Engineer: What surface does this nanobody cover on its target, a bacterial DUF4160 domain-containing protein? These are the starting sequences.

Target: MPVVYRIGGLRVVIWPNDHRPAHVHVKGAEGEAVFNLNCPDGPPELRDSYGFKVPDVNRIEAALVELVPTLCAEWRTIHGDY

Nanobody: QVQLVESGGGLVQPGGSLRLSCAASGFTIRLSDMGWYRQAPGKQRELVARFGLISDPEYADSVKGRFTISGDNAKNTVYLQMNSLKPEDTAVYYCNAEIYLLRDADERYDYWGQGTQVTVSS

Co-folded model of the target and the binder:
Amino acid sequence: MPVVYRIGGLRVVIWPNDHRPAHVHVKGAEGEAVFNLNCPDGPPELRDSYGFKVPDVNRIEAALVELVPTLCAEWRTIHGDY
Amino acid sequence: QVQLVESGGGLVQPGGSLRLSCAASGFTIRLSDMGWYRQAPGKQRELVARFGLISDPEYADSVKGRFTISGDNAKNTVYLQMNSLKPEDTAVYYCNAEIYLLRDADERYDYWGQGTQVTVSS
């Protein structure tokens, strides 16, 4: 239910009971990372990471750049504000 | 409109090399799981190679060490470098994309190219 996007096997999650600033949890088989979105324009900024290798975190960050407008709109739909 | 267009197939001698290309349009390969499958006459279509954003590429045991899958995000194109080709590699090779286009993470769409023939014979 809280999954708002998917990048292959990675789940991008916005939790409904979360706090500003706008952020997403990226969950995969290997680990989990939290990125601040820095809405509306980004760039996304790593908050915390567990299990992922550093090069993979960098790849996730690059992919999230493309998704910032979509994810910021979704955060606002769920939470009302950034 | 999602499209996958394969190219680069052909006739090659055993031990030779080919590079297959899959030009994608209508979606971004960086955000998708991409793969190559093949089908020989009278056989089921089988996985050759796949990759996604962060996982190491997956290869069929029969091609490990000989084939390499890669992507060029700027050209939105996926490649299959095939080295040390054997007659048993003869097949039609298909590009595949798995795309999640909706918020509902359970809605996965599979797209396939038309295929490109690879023939390995003396």
């Amino acid at each position: 239910m809280p999954v708002v996007y998917r990048i292959g096997g990675l789940r991008v999650v916005i939790w409904p009971n979360d706090h500003r600033p706008a952020h997403v949890h990226v969950k995969g088989a290997e680990g989990e990372a939290v990125f601040n979105l820095n809405c509306p324009d980004g760039p996304p900024e790593l908050r915390d990471s567990y299990g992922f290798k550093v090069p993979d975190v960098n790849r996730i960050e690059a992919a999230l750049v493309e998704l910032v407008p979509t994810l910021c709109a979704e955060w606002r739909t769920i939470h009302g504000d950034y | 409109q999602v499209q996958l267009v394969e190219s680069g197939g052909g006739l090659v001698q055993p031990g030779g090399s080919l590079r297959l290309s899959c030009a994608a349009s209508g979606f971004t390969i960086r955000l998708s799981d991409m793969g190559w499958y093949r089908q020989a006459p009278g056989k089921q279509r089988e996985l050759v190679a796949r990759f996604g954003l962060i996982s190491d590429p997956e290869y069929a045991d029969s091609v490990k060490g000989r084939f390499t899958i890669s992507g060029d995000n700027a050209k939105n194109t996926v490649y299959l470098q095939m080295n040390s080709l054997k007659p048993e590699d003869t097949a039609v090779y298909y590009c595949n994309a798995e795309i999640y286009l909706l918020r509902d993470a359970d809605e996965r769409y599979d797209y396939w190219g038309q295929g490109t023939q690879v023939t390995v014979s003396s």

Analyst: It covers a helical face and the neighboring strand and loops near the target's N-terminus, a mix of hydrophobic and charged side chains. All structures here are computed, and every outcome reflects a prediction rather than a measured affinity. Numbering is sequential along each chain, with no antibody scheme, and every change is to the nanobody.

Engineer: The first step is L31M/Y100Q, in CDR1 and CDR3. How does it fare?

Analyst: It underperforms the starting design in silico. L31 sits against the target's I7, A63 and L67, while Y100 rests on the target's R6 and G8. The variant has no reliable placement, so its contacts are unknown, and neither change can be singled out.

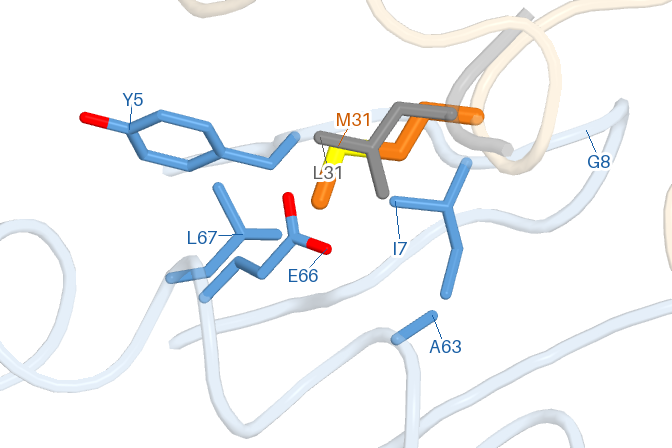
L31M near target I7, A63 and L67, with the old side chain gray, the new one orange and target residues blue. Throughout, dashed lines are the polar contacts of just the one model drawn; the description keeps to bonds found in a majority of the models.

Engineer: What about R103L, in CDR3?

Analyst: In silico, this underperforms the start. R103 lies against the target's E74 and forms a salt bridge with it. Leucine cannot pair with a carboxylate, which may be why the modelled complex becomes uncertain.

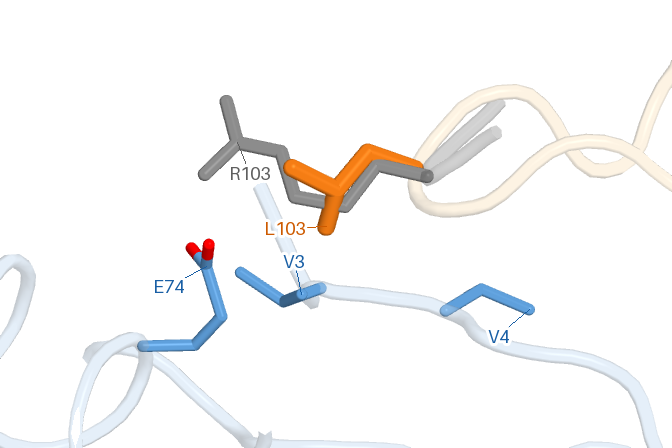
R103L beside target V3, V4 and E74.

Engineer: And L31Y?

Analyst: Tyrosine underperforms in silico, leaving no dependable pose. The hydrophobic patch of target I7, A63 and L67 may suit leucine's shape better than a bulky ring with a polar tip.

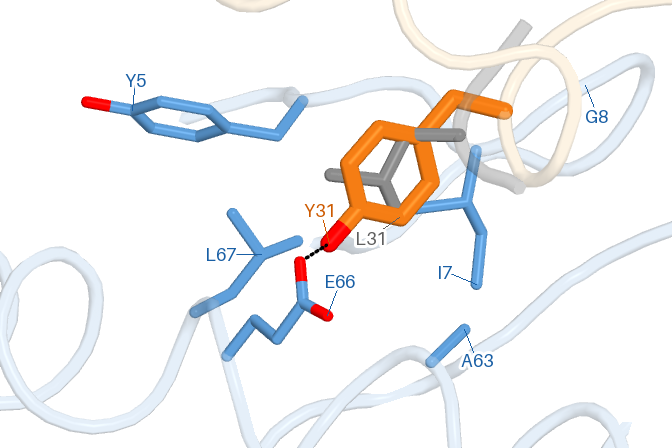
L31Y among target I7, A63 and L67.

Engineer: How does I54K/A105I do, in CDR2 and CDR3?

Analyst: It underperforms the start by a wide margin in silico. I54 nestles among the target's L10, F52, D56 and I60, and A105 touches the target's V3 and R6. The variant cannot be placed with confidence. A charge in that largely hydrophobic site could be costly, but so could extra bulk at 105.

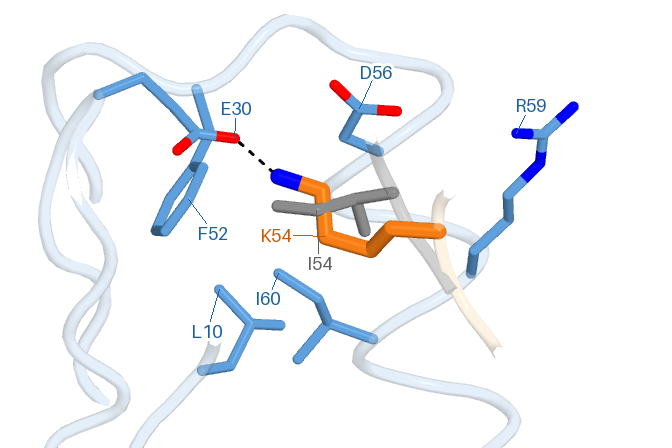
I54K near target L10, F52, D56 and I60.

Engineer: What comes of D33T/R103W, in CDR1 and CDR3?

Analyst: The pair underperforms in silico, and its pose is unresolved. D33 originally leans on the target's G8. Tryptophan, like leucine, lacks the charge to pair with target E74, though threonine may share the blame.

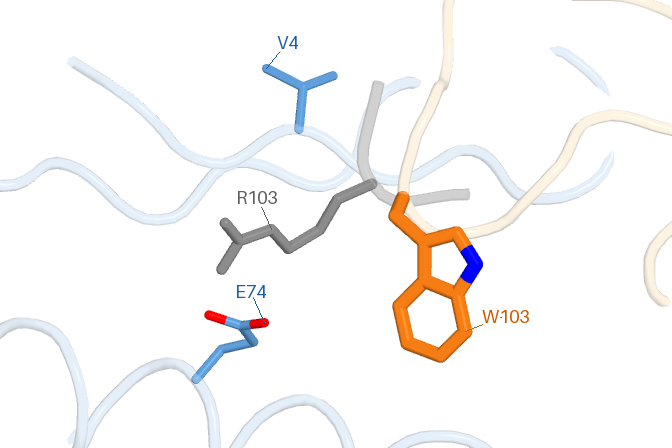
R103W beside target V4 and E74.

Engineer: And D33G alone?

Analyst: Glycine underperforms the start in silico, with no trustworthy pose. It removes the side chain next to target G8 and may loosen the nanobody's backbone, but so modest a contact explains little.

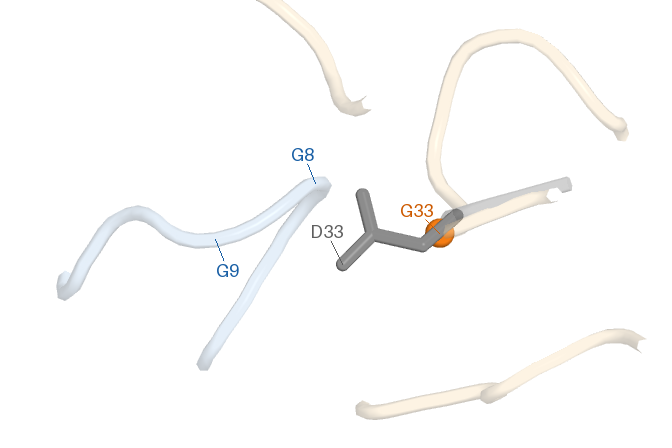
D33G next to target G8 and G9.

Engineer: What does T28S do in CDR1?

Analyst: It outperforms the start in silico and becomes the running best. Threonine only grazes the target's E66, whereas serine hydrogen-bonds to it. Dropping the methyl group plausibly lets the hydroxyl turn toward the carboxylate. The nanobody's D33 meanwhile stops packing against target G8.

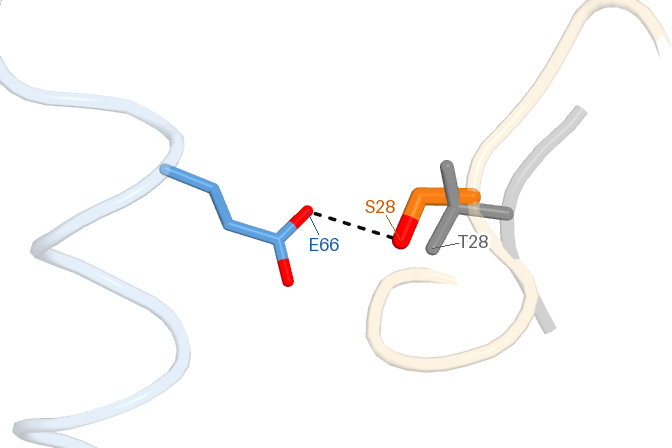
T28S beside target E66.

Engineer: What if that serine then becomes glutamine, S28Q?

Analyst: The design heavily underperforms the running best in silico, so serine stays. No convincing pose emerges. Glutamine can also donate a hydrogen bond, but it may be too long to meet target E66 as serine does.

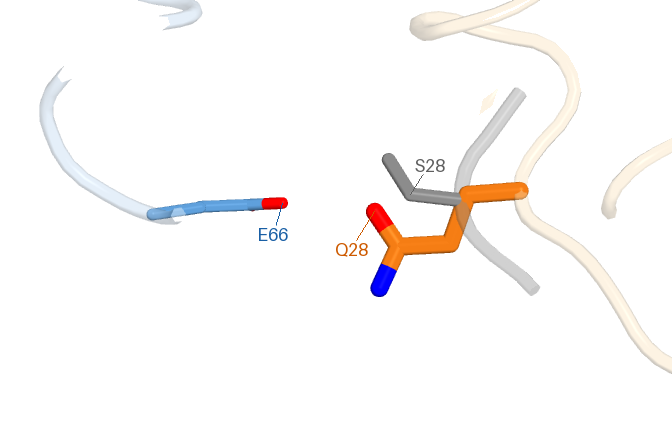
S28Q beside target E66.

Engineer: How about S55D/A105P, in CDR2 and CDR3?

Analyst: Together they outperform the running best in silico, and both are carried forward. Neither serine nor aspartate at 55 touches the target consistently. At 105, alanine by now packs only against target V3, while proline reaches both V3 and R6. Proline might also steady the loop, but the gain belongs to the pair.

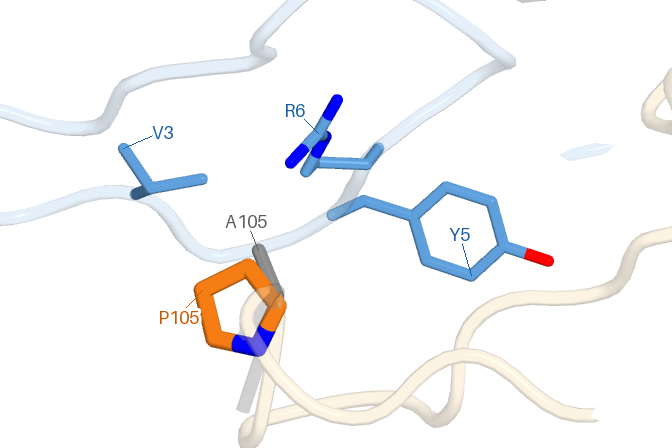
A105P near target V3, Y5 and R6.

Engineer: And S32H, in CDR1?

Analyst: Histidine outperforms serine in silico, giving a new running best. Serine has no lasting target contact, and histidine merely brushes the target's Y5. Elsewhere, the nanobody's Y100, L102 and P105 lose their packing against target G8, T70 and R6, respectively. These contacts do not explain the gain.

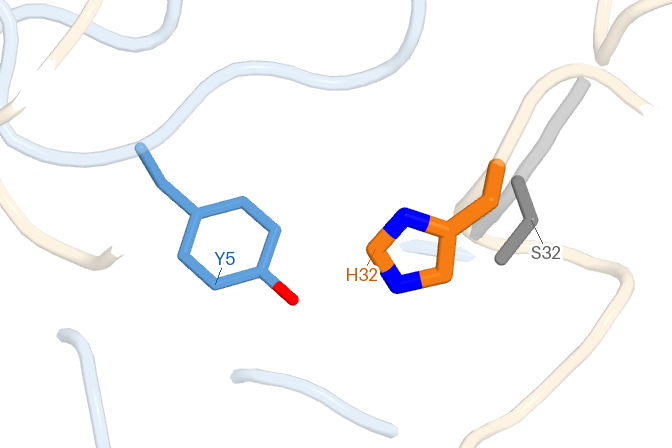
S32H next to target Y5.

Engineer: What does I54K do by itself on this design?

Analyst: It underperforms sharply in silico and cannot be reliably positioned. Isoleucine here packs against the target's L10, F52 and D56. Lysine could in principle pair with D56, but placing a charge beside the two hydrophobic residues probably costs more.

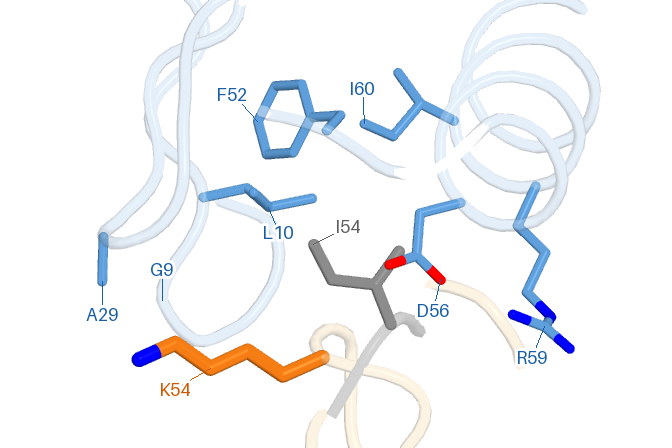
I54K laid onto the earlier design's pose, near target L10, F52 and D56.

Engineer: How does D33Q/Y100V compare?

Analyst: In silico it underperforms the running best by a long way, with an uncertain pose. D33 only skims the target's G8 and G9, whereas Y100 now both packs against target R6 and hydrogen-bonds to it. Valine has neither the ring nor the hydroxyl, a plausible cost, though the change at 33 may matter too.

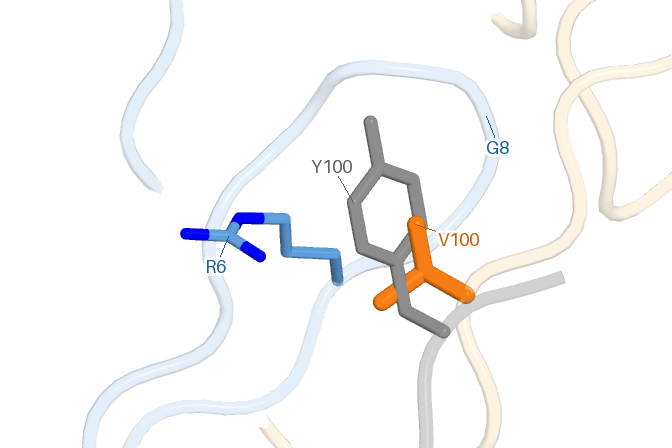
Y100V near target R6 and G8.

Engineer: What about Y100R/R103K, both in CDR3?

Analyst: This step greatly underperforms in silico. R100 still lies against target R6, but the hydrogen bond gives way to two positive charges close together. K103 keeps the packing and salt bridge with target E74, yet loses the backbone-to-backbone hydrogen bond that R103 now makes with target V4.

The nanobody's L102 also leaves E74, its P105 shifts its packing from target V3 to R6, and its D55 approaches the like-charged target E30. Repulsion may contribute, but the two changes cannot be separated.

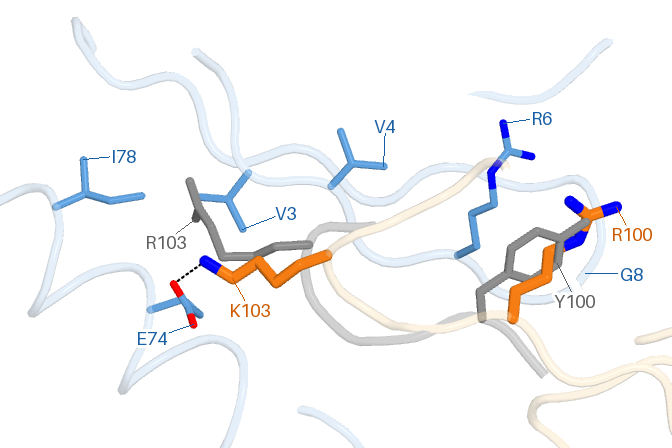
Y100R/R103K near target V4, R6 and E74.

Engineer: And the closer substitutions L31I/Y100F?

Analyst: They underperform markedly in silico, with no firm placement. L31 in the running best contacts the target's A63 and L67, and isoleucine moves the branch point toward the backbone. Phenylalanine keeps the ring but drops the hydroxyl, a possible partner for target R6. Either could be responsible.

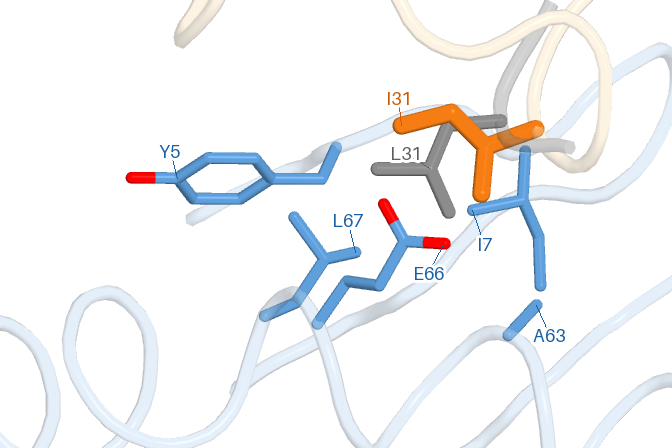
L31I near target A63 and L67.

Engineer: What happens with R30L/P105I, in CDR1 and CDR3?

Analyst: The combination underperforms the running best badly in silico. R30 lies along the target's A62, A63 and E66, forming a salt bridge with E66. Leucine keeps only the packing on A63 and E66. Isoleucine at 105 touches target V3, Y5 and R6, but lacks the backbone hydrogen bond to R6 seen with proline.

Again the nanobody's L102 leaves target E74 and its D55 nears target E30. The added packing seemingly cannot offset the lost polar contacts, though neither change is isolated.

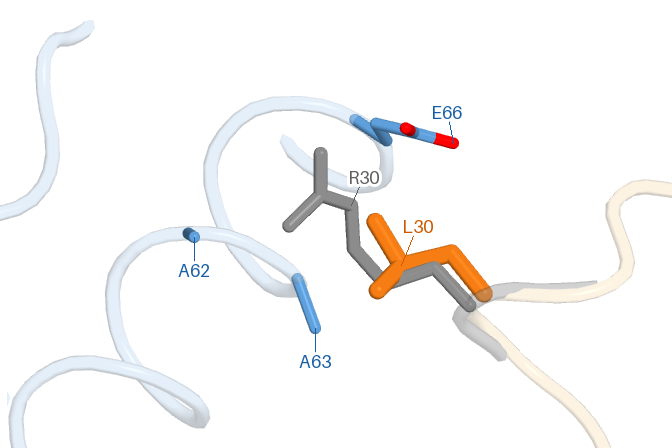
R30L beside target A62, A63 and E66.

Engineer: How does I54T fare?

Analyst: Threonine underperforms isoleucine by a large margin in silico. It touches the target's D56 and I60 but no longer reaches L10 or F52. The nanobody's R30 and L102 also lose packing against target E66 and E74, respectively. Taken with lysine, this suggests the site needs hydrophobic bulk, which a small polar side chain cannot supply.

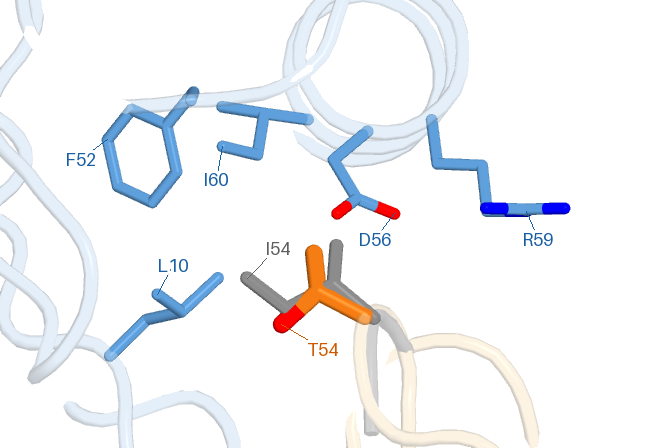
I54T among target L10, F52, D56 and I60.

Engineer: And L102N, in CDR3?

Analyst: In silico it underperforms the running best. Leucine rests against the target's E74, while asparagine finds no stable partner. On the nanobody, R103 loses its backbone bond to target V4, R30 loses packing on target E66, and D55 nears target E30. Y100 and P105 regain packing on target G8 and R6, apparently too little to compensate. Leucine may help seat the loop.

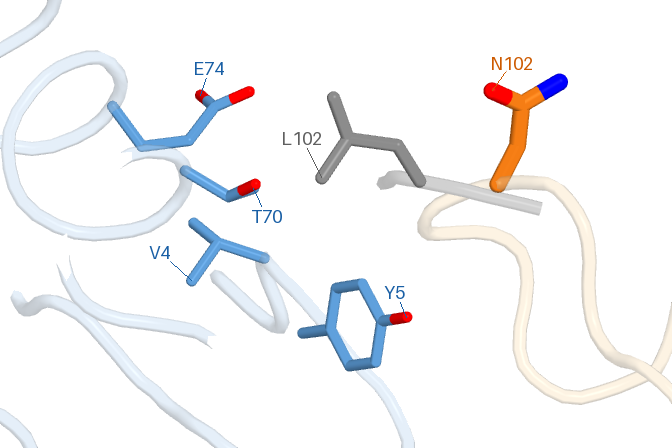
L102N near target V4, T70 and E74.

Engineer: Which design comes out best overall?

Analyst: The one carrying T28S/S32H/S55D/A105P. It far outperforms the start in silico, although its predicted interface is only moderately confident.

Best design: QVQLVESGGGLVQPGGSLRLSCAASGFSIRLHDMGWYRQAPGKQRELVARFGLIDDPEYADSVKGRFTISGDNAKNTVYLQMNSLKPEDTAVYYCNAEIYLLRDPDERYDYWGQGTQVTVSS

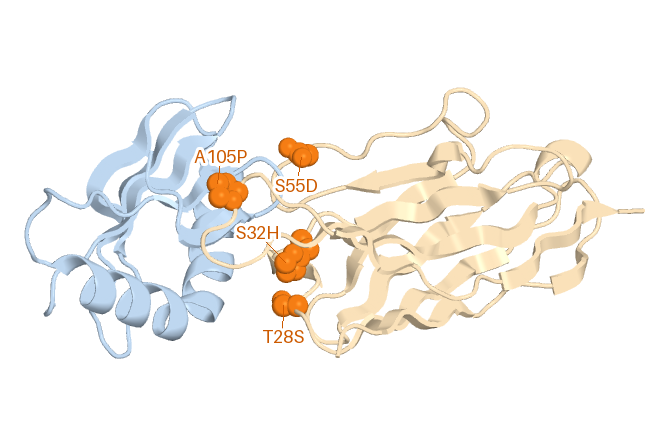
The final complex, with the target pale blue, the nanobody pale orange and side chains that differ from the start as orange spheres.

Engineer: So what does this target want from a binder?

Analyst: The predictions favor a hydrophobic center with polar contacts around it. The nanobody's I54 meets target L10 and F52, and its L31 meets target A63 and L67. Its L53, never varied, covers target I7, R59, I60 and A63.

On the helix, the predictions favor a small hydroxyl at nanobody position 28 and arginine at 30 for target E66, then leucine at 102 and arginine at 103 for target E74. Near the target's N-terminus, Y100 and P105 engage R6, and the backbone of R103 pairs with V4. Support for R30, Y100 and P105 comes only from paired changes. H32, D33 and D55 belong to the favored design without a clear contact to explain them.

The predictions argue against lysine or threonine at 54, tyrosine at 31, glutamine at 28, glycine at 33, asparagine at 102 and losing the positive charge at 103. More tentatively, they also disfavor a positive charge facing the target's R6.